# Changes to a minibinder against a DUF4240 domain-containing protein

The target was a DUF4240 domain-containing protein from Bacteroidota.

Target sequence: MKEEQFWKIIEQSWEDSPQIKKQRDEAKDNEESLEQLSYKLEEDITENYIKRLSKLGKEELTEFIHFLEERIYHIDRKEIHTYTDGSDDGFLYCRCFILGMGKDYYNSIDKNPSKAKFDLEAEGFGFSAYQVYEELFNEEFDRYSSHSMESCSNSNGWSE

Starting binder sequence: MKKEEYERRIKGDLEFLYEDDEEAFREAFKEAKKAIDADEEAAKEVFRKVKEARREKKRALRQ

Co-folded model of the target and the binder:
């Protein structure tokens, strides 16, 4: 699986709910709009996402999960933590929100962490891929991962 | 989300909100469980309200 295919699955999940996608695309940096979107991300968008992931084969879903883990790992950085949340679990859930909002939002925060909003979380989006894997294949996800999603595991993001 | 996931998520948020008042936690969770058992829209409303309150408490503690 390539990075373009990874992001396409997320974007298609938003396209499956056009009115919610319009709200996302028009939100810009409005904190109230982004907070409402965090609820919809975990609700309607995650439902669409689960349906799309459930069509993947075992190897494709494994590759998707490895991309997810790397993209969450990449934004495990002090400057992003500063604007989102001070707790370890909370910061992971904030990074799940940043990823779940799609490629453009993710890249915007990656380039300019000060655009992140305080404590917008999407735990339900971030862990749903593991739940799909376990339900489809009747086993825990235990396929070697090169990147940890744990906060502070990306040492380059926390060096000072 | 399934009813079990709403329950787990709401319970955790209420534990944070009422960390110093176990009686208040129990009463809040009992009411939340009624909403979760009633229907999905009631569960969503409680979930959003509890998350909003949790976010406000975290913001206040940061100050």
């Amino acid at each position: 699986m390539k990075e373009e295919q990874f992001w396409k699955i997320i974007e298609q999940s938003w396209e499956d709910s056009p009115q919610i996608k319009k709200q996302r695309d028009e939100a810009k940096d409005n904190e109230e709009s982004l907070e409402q979107l965090s609820y919809k991300l975990e609700e309607d968008i995650t439902e669409n996402y689960i349906k799309r992931l459930s069509k993947l084969g075992k190897e494709e879903l494994t590759e998707f999960i490895h991309f997810l883990e790397e993209r969450i790992y990449h934004i495990d950085r002090k400057e992003i933590h500063t604007y989102t949340d001070g707790s370890d679990d909370g910061f992971l859930y904030c990074r799940c929100f940043i990823l779940g909002m799609g490629k453009d939002y993710y890249n915007s925060i990656d380039k300019n962490p000060s655009k992140a909003k305080f404590d917008l979380e999407a735990e339900g989006f971030g862990f749903s891929a593991y739940q799909v894997y376990e339900e489809l294949f009747n086993e825990e996800f235990d396929r070697y991962s090169s990147h940890s999603m744990e906060s502070c595991s990306n040492s380059n993001g926390w060096s000072e | 989300m399934k009813k079990e996931e709403y329950e787990r998520r709401i319970k955790g948020d209420l534990e944070f909100l009422y960390e110093d008042d176990e009686e208040a936690f129990r009463e809040a969770f009992k009411e939340a469980k009624k909403a979760i058992d009633a229907d999905e829209e009631a569960a969503k409303e409680v979930f959003r309200k509890v998350k909003e309150a949790r976010r406000e408490k975290k913001r206040a503690l940061r100050q």

All structures and binding outcomes described here were predicted computationally rather than measured.

1. Arg59Val, in the binder's third helix, ranked lower than the starting design, which remained the incumbent. Arg59 had formed a salt bridge with target Glu31 and rested against target Phe118. Valine still touched the ring but had no charge to offer the glutamate. That missing ion pair was the likeliest cost, although binder Lys51 also moved its salt bridge from target Glu121 to Glu42.

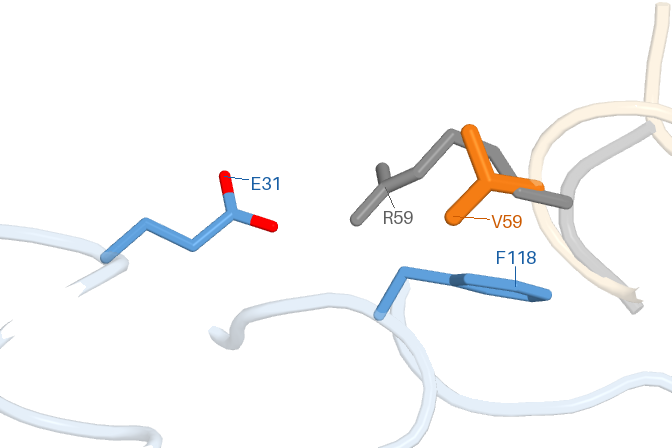
Arg59Val, with the old side chain in gray, the new one in orange, and target Glu31 and Phe118 in blue. Here and below, any dashes link polar atoms that lie close in one sampled model; some don't hold up in repeat predictions, and the text doesn't count them.

2. Arg55Tyr, Lys58Tyr and Arg62Trp together were predicted to impair binding severely. In the incumbent, these third-helix residues gathered around the target's Phe118 loop, with Arg55 paired to target Glu31 and Glu35, and Lys58 to target Asp85, Asp119 and Glu121. The mutant could not be placed reliably on the target. Neutral aromatic rings were presumably poor partners for so acidic a patch, but no single change could be blamed.

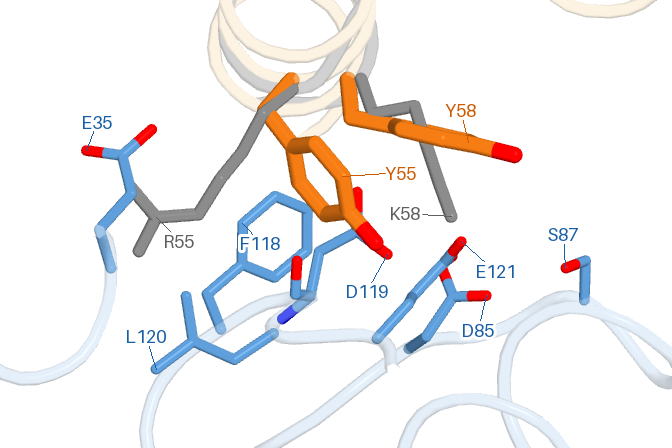
Lys58Tyr and Arg55Tyr laid onto the earlier pose, near target Glu35, Asp85, Phe118, Asp119 and Glu121.

3. Met1Lys left the ranking essentially unchanged and was not kept. Neither residue made a steady contact from the binder's N-terminus, so the added charge apparently found no partner. Elsewhere, binder Glu52 settled against target Tyr39, and binder Lys58 lost its pairing with target Glu121.

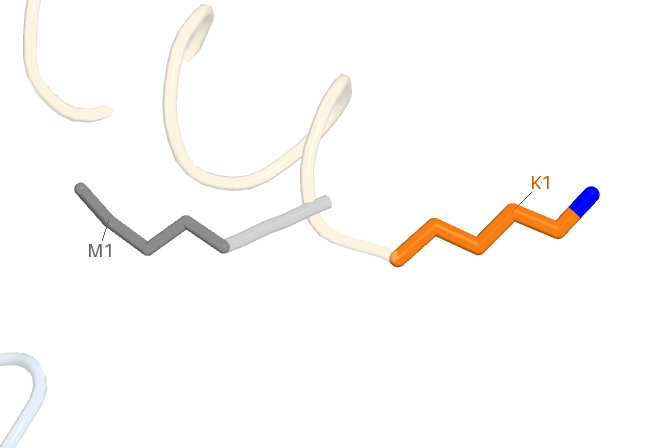
Met1Lys, with the old binder laid onto the new pose and no target residue near enough to draw.

4. The mutant carrying Lys2Gln, Arg9Leu and Arg59Glu ranked far lower. Lys2 had only grazed target Glu135, whereas Arg9, in the first helix, had paired with target Glu42 and Glu123, and Arg59 with target Glu31. No dependable model of the complex emerged. Removing so much positive charge while putting an acid opposite target Glu31 was a plausible cause, though the individual effects could not be separated.

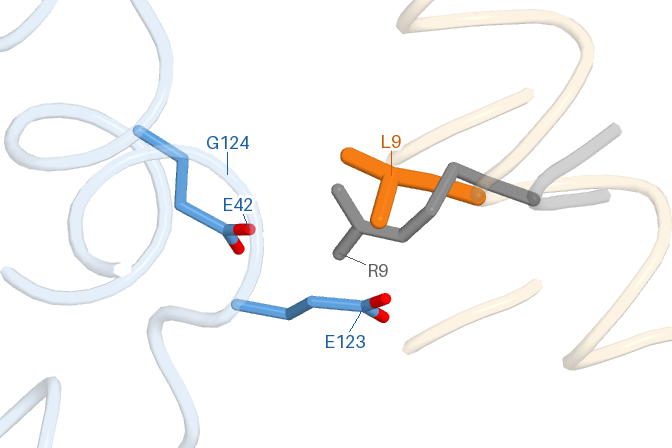
Arg9Leu beside target Glu42, Glu123 and Gly124.

5. Arg55Pro was predicted to diminish binding sharply. The arginine had lain along target Glu31, Glu35, Asp119 and Leu120, forming salt bridges with the glutamates and a hydrogen bond to the backbone of target Phe118. Proline retained only the Asp119 contact and, lacking an amide hydrogen, may also have disturbed the helix. Binder Arg48 and Lys51 lost salt bridges too, and new contacts from binder Tyr6 and Phe47 evidently did not compensate.

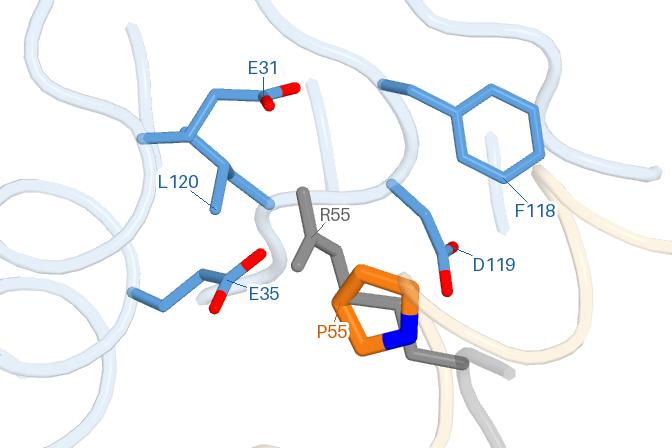
Arg55Pro among target Glu31, Glu35, Phe118, Asp119 and Leu120.

6. Lys51Arg, in the third helix, ranked higher and gave a new incumbent. Both side chains leaned on target Tyr39, but arginine did not keep the lysine's salt bridge to target Glu121. Binder Glu52 gained a hydrogen bond to target Gln36, while binder Arg9 let go of target Glu123. These exchanges did not readily explain the gain. Perhaps the flat guanidinium group suited the tyrosine ring better than an amine did.

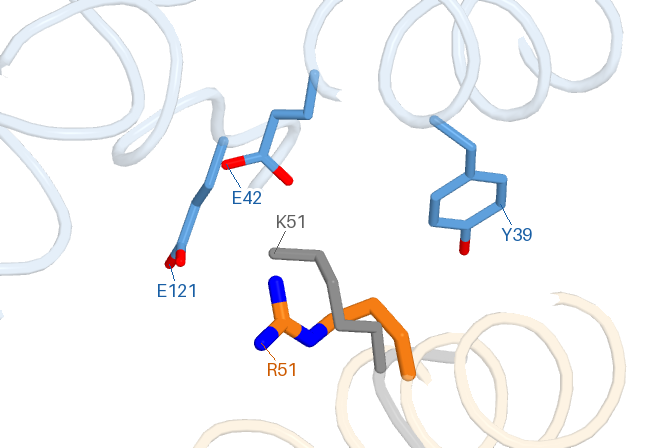
Lys51Arg with target Tyr39, Glu42 and Glu121.

7. Adding Met1Ala, Arg8Met and Lys58Leu was predicted to impair binding greatly. Ala1 lost a glancing contact with target Glu42, and Met8 gave up the salt bridge to target Glu123. Leu58 sat against target Gly86 and Phe118 but could not replace the lysine's pairing with target Asp85, Asp119 and Glu121. Leaving that acidic cluster without its countercharge looked the most costly loss, though this mutant did not isolate it.

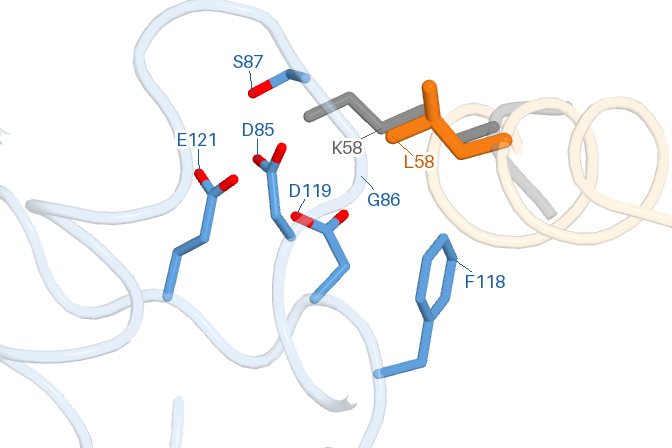
Lys58Leu near target Asp85, Gly86, Phe118, Asp119 and Glu121.

8. With Arg48Glu, Glu52Lys and Arg54Lys, all in the third helix, the mutant ranked about level with the incumbent, which stayed. Glu48 still lay against target Tyr39, but the salt bridge to target Glu43 became a meeting of like charges. Position 52 did the reverse, turning a likely repulsion from target Glu35 into a salt bridge. Lys54 held target Glu121 but lost Asp119. Gains and losses may have roughly cancelled.

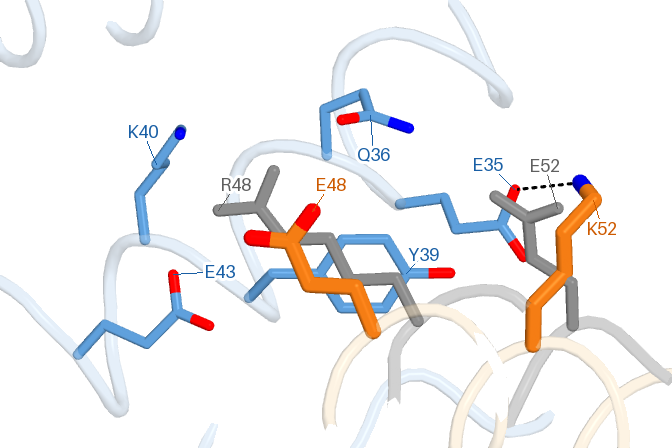
Arg48Glu and Glu52Lys facing target Glu35, Gln36, Tyr39, Lys40 and Glu43.

9. Arg48Lys, Arg54Tyr and Lys58Tyr produced a mutant that ranked far lower. The binder took up a different position, with Tyr54 on target Tyr39 and Tyr58 against target Lys40, Glu43 and Asp44, hydrogen bonding to the last. Lys48 had no lasting contact. The tyrosines had replaced the cations that paired with target Asp119 and Glu121, which suggested that those salt bridges helped hold the binder in place.

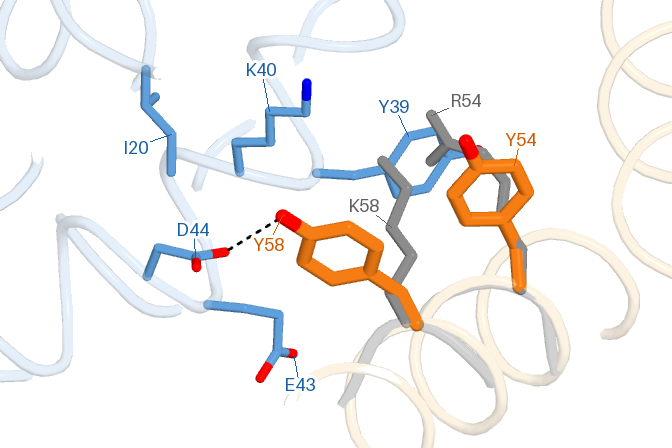
Lys58Tyr and Arg54Tyr near target Tyr39, Lys40, Glu43 and Asp44, with the old binder laid onto the new pose.

10. On its own, Arg48Glu was predicted to diminish binding markedly. The contact with target Tyr39 survived, but a carboxylate now faced target Glu43 where a salt bridge had been, and binder Glu52 lost its hydrogen bond to target Gln36. Repulsion probably contributed. Since mutant 8 had tolerated the same change, Glu52Lys, Arg54Lys or both had apparently offset the cost there.

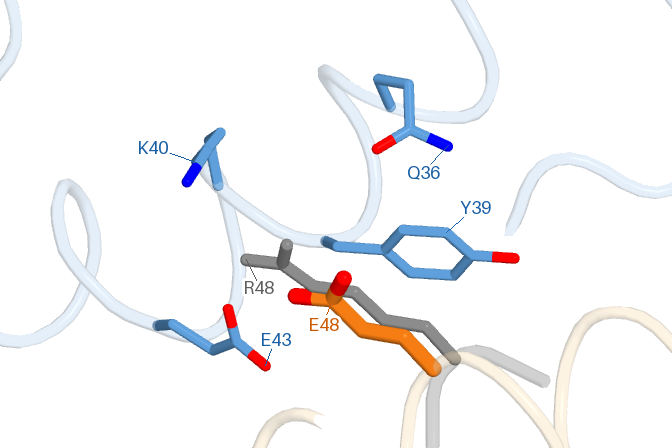
Arg48Glu beside target Gln36, Tyr39, Lys40 and Glu43.

11. The combination of Arg48Lys, Lys58Met and Arg62Pro ranked much lower than the incumbent. Its placement on the target was too uncertain to read new contacts. Lys48 preserved the charge, but methionine offered none to the target acids that had paired with Lys58. Proline removed an arginine that had touched target Phe118 and hydrogen bonded to the backbone of target Thr82, and it may have frayed the helix end as well.

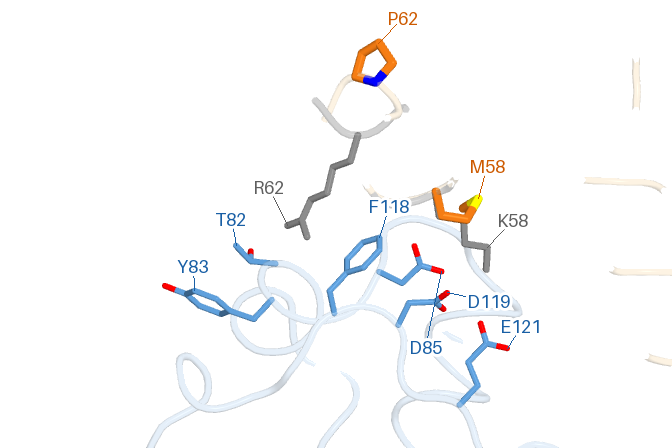
Lys58Met and Arg62Pro laid onto the earlier pose, near target Thr82, Asp85, Phe118, Asp119 and Glu121.

12. Together, Arg9Leu, Ala43Arg and Glu52Lys were predicted to boost binding, and all were carried forward. Leu9 traded a salt bridge with target Glu42 for packing against target Glu123 and Gly124. Lys52 again paired with target Glu35, while Arg43, in the third helix, made no steady contact. The binder's N-terminal end also engaged: Met1 lay on target Glu42 and made a main-chain hydrogen bond with target Glu43, and binder Glu5 hydrogen bonded to target Gln131. These gains apparently outweighed the salt bridges lost by binder Arg8 and Arg54.

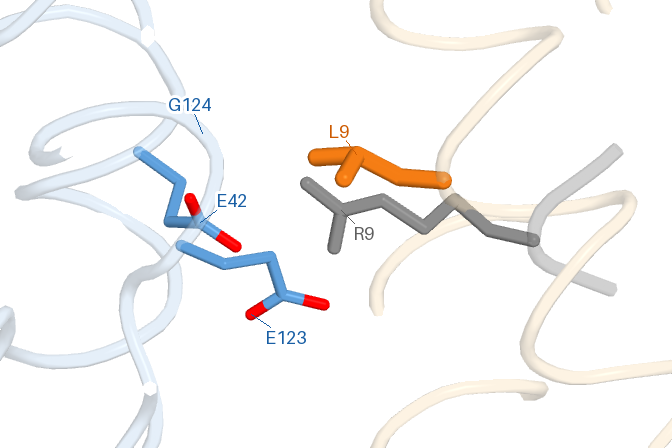
Arg9Leu with target Glu42, Glu123 and Gly124.

13. Asp20Asn, Arg48Glu and Arg51Lys sent the mutant far lower in the ranking. Asp20 lay in a binder loop with no steady target contact. Arg48 and Arg51, however, had both rested on target Tyr39, the former pairing with target Glu43 and the latter, by now, with target Glu42 and Glu123. No trustworthy pose was found, but the earlier single changes at positions 48 and 51 made both plausible contributors.

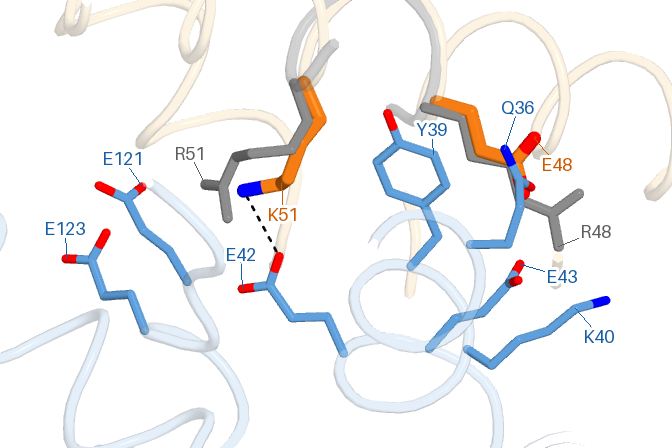
Arg51Lys and Arg48Glu near target Tyr39, Glu42, Glu43 and Glu123.

14. Glu5Met, in the first helix, was predicted to impair binding severely. Glu5 had hydrogen bonded to target Gln131, a role methionine fills poorly, and the mutant's binding arrangement could not be established. That bond may have helped seat the first helix, although it seemed a small contact for so large an effect. Removing an acid was thus no sure gain, even against this acidic surface.

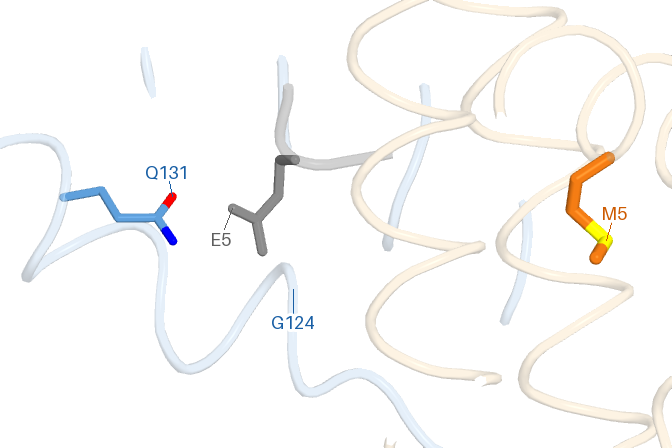
Glu5Met laid onto the earlier pose, beside target Gly124 and Gln131.

15. The mutant with Arg51Tyr, Lys52Leu and Arg55Tyr ranked far lower. The changes stripped the third helix of side chains that had paired with target Glu31, Glu35, Glu42 and Glu123, and the prediction settled on no convincing complex. As in mutant 2, neutral bulk seemed unable to stand in for complementary charge.

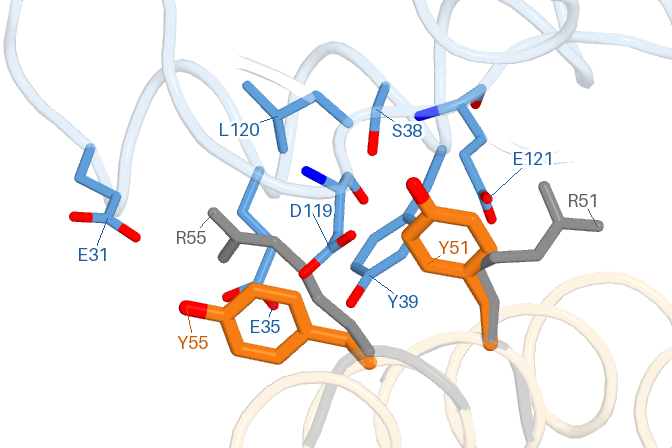
Arg55Tyr and Arg51Tyr laid onto the earlier pose, near target Glu31, Glu35, Tyr39, Asp119 and Glu121.

16. Leu9Arg, a return to the starting residue, was predicted to diminish binding, so leucine stayed. Arginine formed salt bridges with target Glu42 and Glu123, but binder Met1 lost its hold on target Glu42 and Glu43. Binder Glu5 also left target Gln131 and came near the like charge of target Glu123. This isolated a benefit of Leu9 in this background, probably because the smaller side chain let the N-terminal end settle against the target.

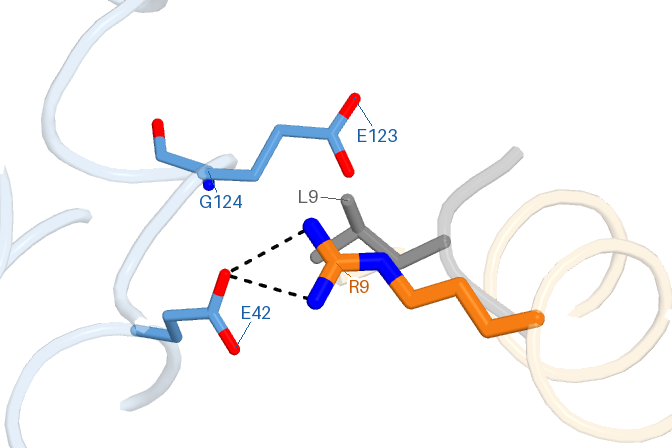
Leu9Arg beside target Glu42, Glu123 and Gly124.

17. Glu31Ala, in the binder's second helix, made no appreciable difference to the ranking and was not retained. Neither side chain had a steady contact with the target. Some contacts lapsed elsewhere, including the salt bridge from binder Arg51 to target Glu123, with no evident net cost.

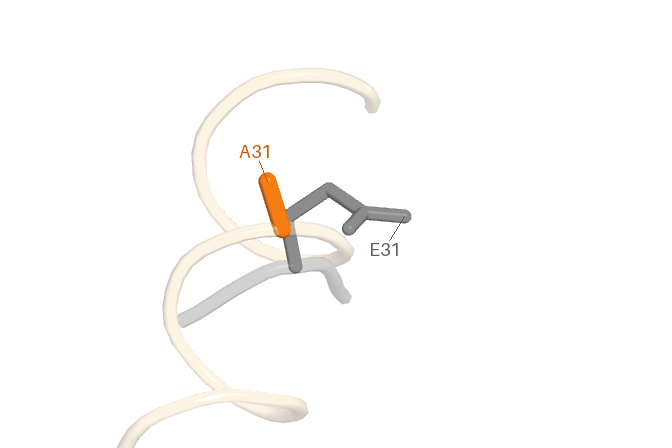
Binder Glu31Ala, with no target residue close enough to draw.

18. Glu45Gln, Arg48Glu and Arg54Lys were jointly predicted to improve binding, and this mutant became the incumbent. Position 45 made no steady contact before or after, Lys54 kept the salt bridge to target Glu121, and Glu48 stayed against target Tyr39 and Glu43 despite now sharing the latter's charge. Binder Met1 reached target Gly124, and binder Arg8 regained target Glu123. The contacts did not fully explain the gain. Removing the charge at 45 may have eased the arrival of one at 48. Both mutants that tolerated Glu48 also carried Lys54, but neither companion change was tested alone.

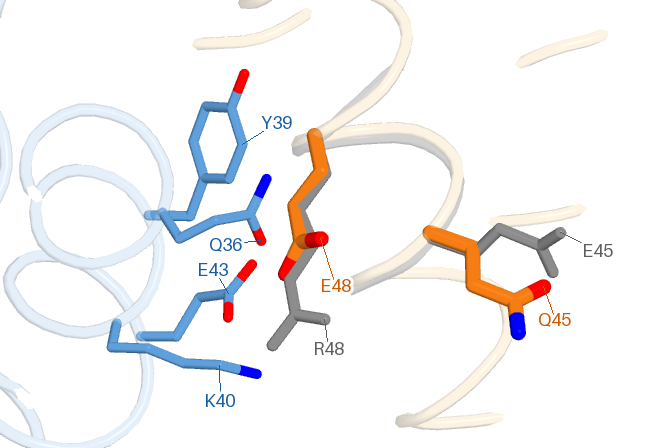
Arg48Glu and Glu45Gln with target Gln36, Tyr39, Lys40 and Glu43.

Mutant 18 was the best design overall, ranking far higher than the start with a confidently predicted interface. It carried Arg9Leu, Ala43Arg, Glu45Gln, Arg48Glu, Lys51Arg, Glu52Lys and Arg54Lys.

Final binder sequence: MKKEEYERLIKGDLEFLYEDDEEAFREAFKEAKKAIDADEEARKQVFEKVRKAKREKKRALRQ

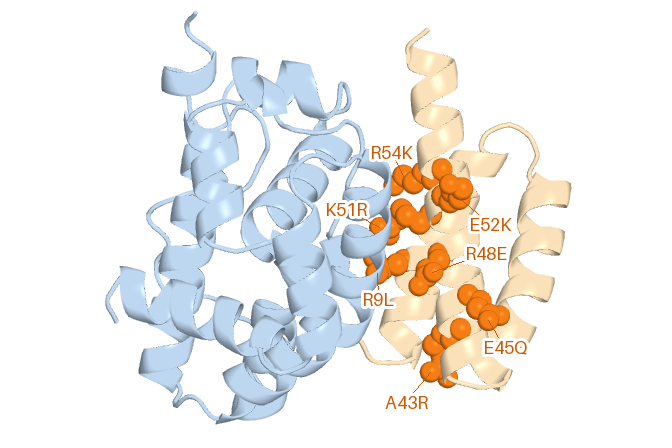
The whole final complex, with the target in pale blue, the binder in pale orange and the side chains that differ from the start as orange spheres.

For this target, the predictions favored a row of long, positive side chains along the binder's third helix. Single changes supported arginine at 51, against target Tyr39 and Glu42; at 55, between target Glu31, Glu35 and the Phe118 loop; and at 59, beside target Glu31. Combined changes suggested lysine at 52 for target Glu35, a cation at 54 for target Glu121, and lysine at 58 for the cluster of target Asp85, Asp119 and Glu121. On the first helix, the predictions preferred leucine to arginine at 9, against target Glu123, and favored keeping Glu5 as a hydrogen-bond partner for target Gln131.

They disfavored proline at binder position 55, and every mutant that replaced third-helix cations with aromatic or aliphatic residues ranked lower. Glutamate at 48, opposite target Glu43, was costly alone and tolerated only in mutants that also removed a nearby binder acid and carried Lys54.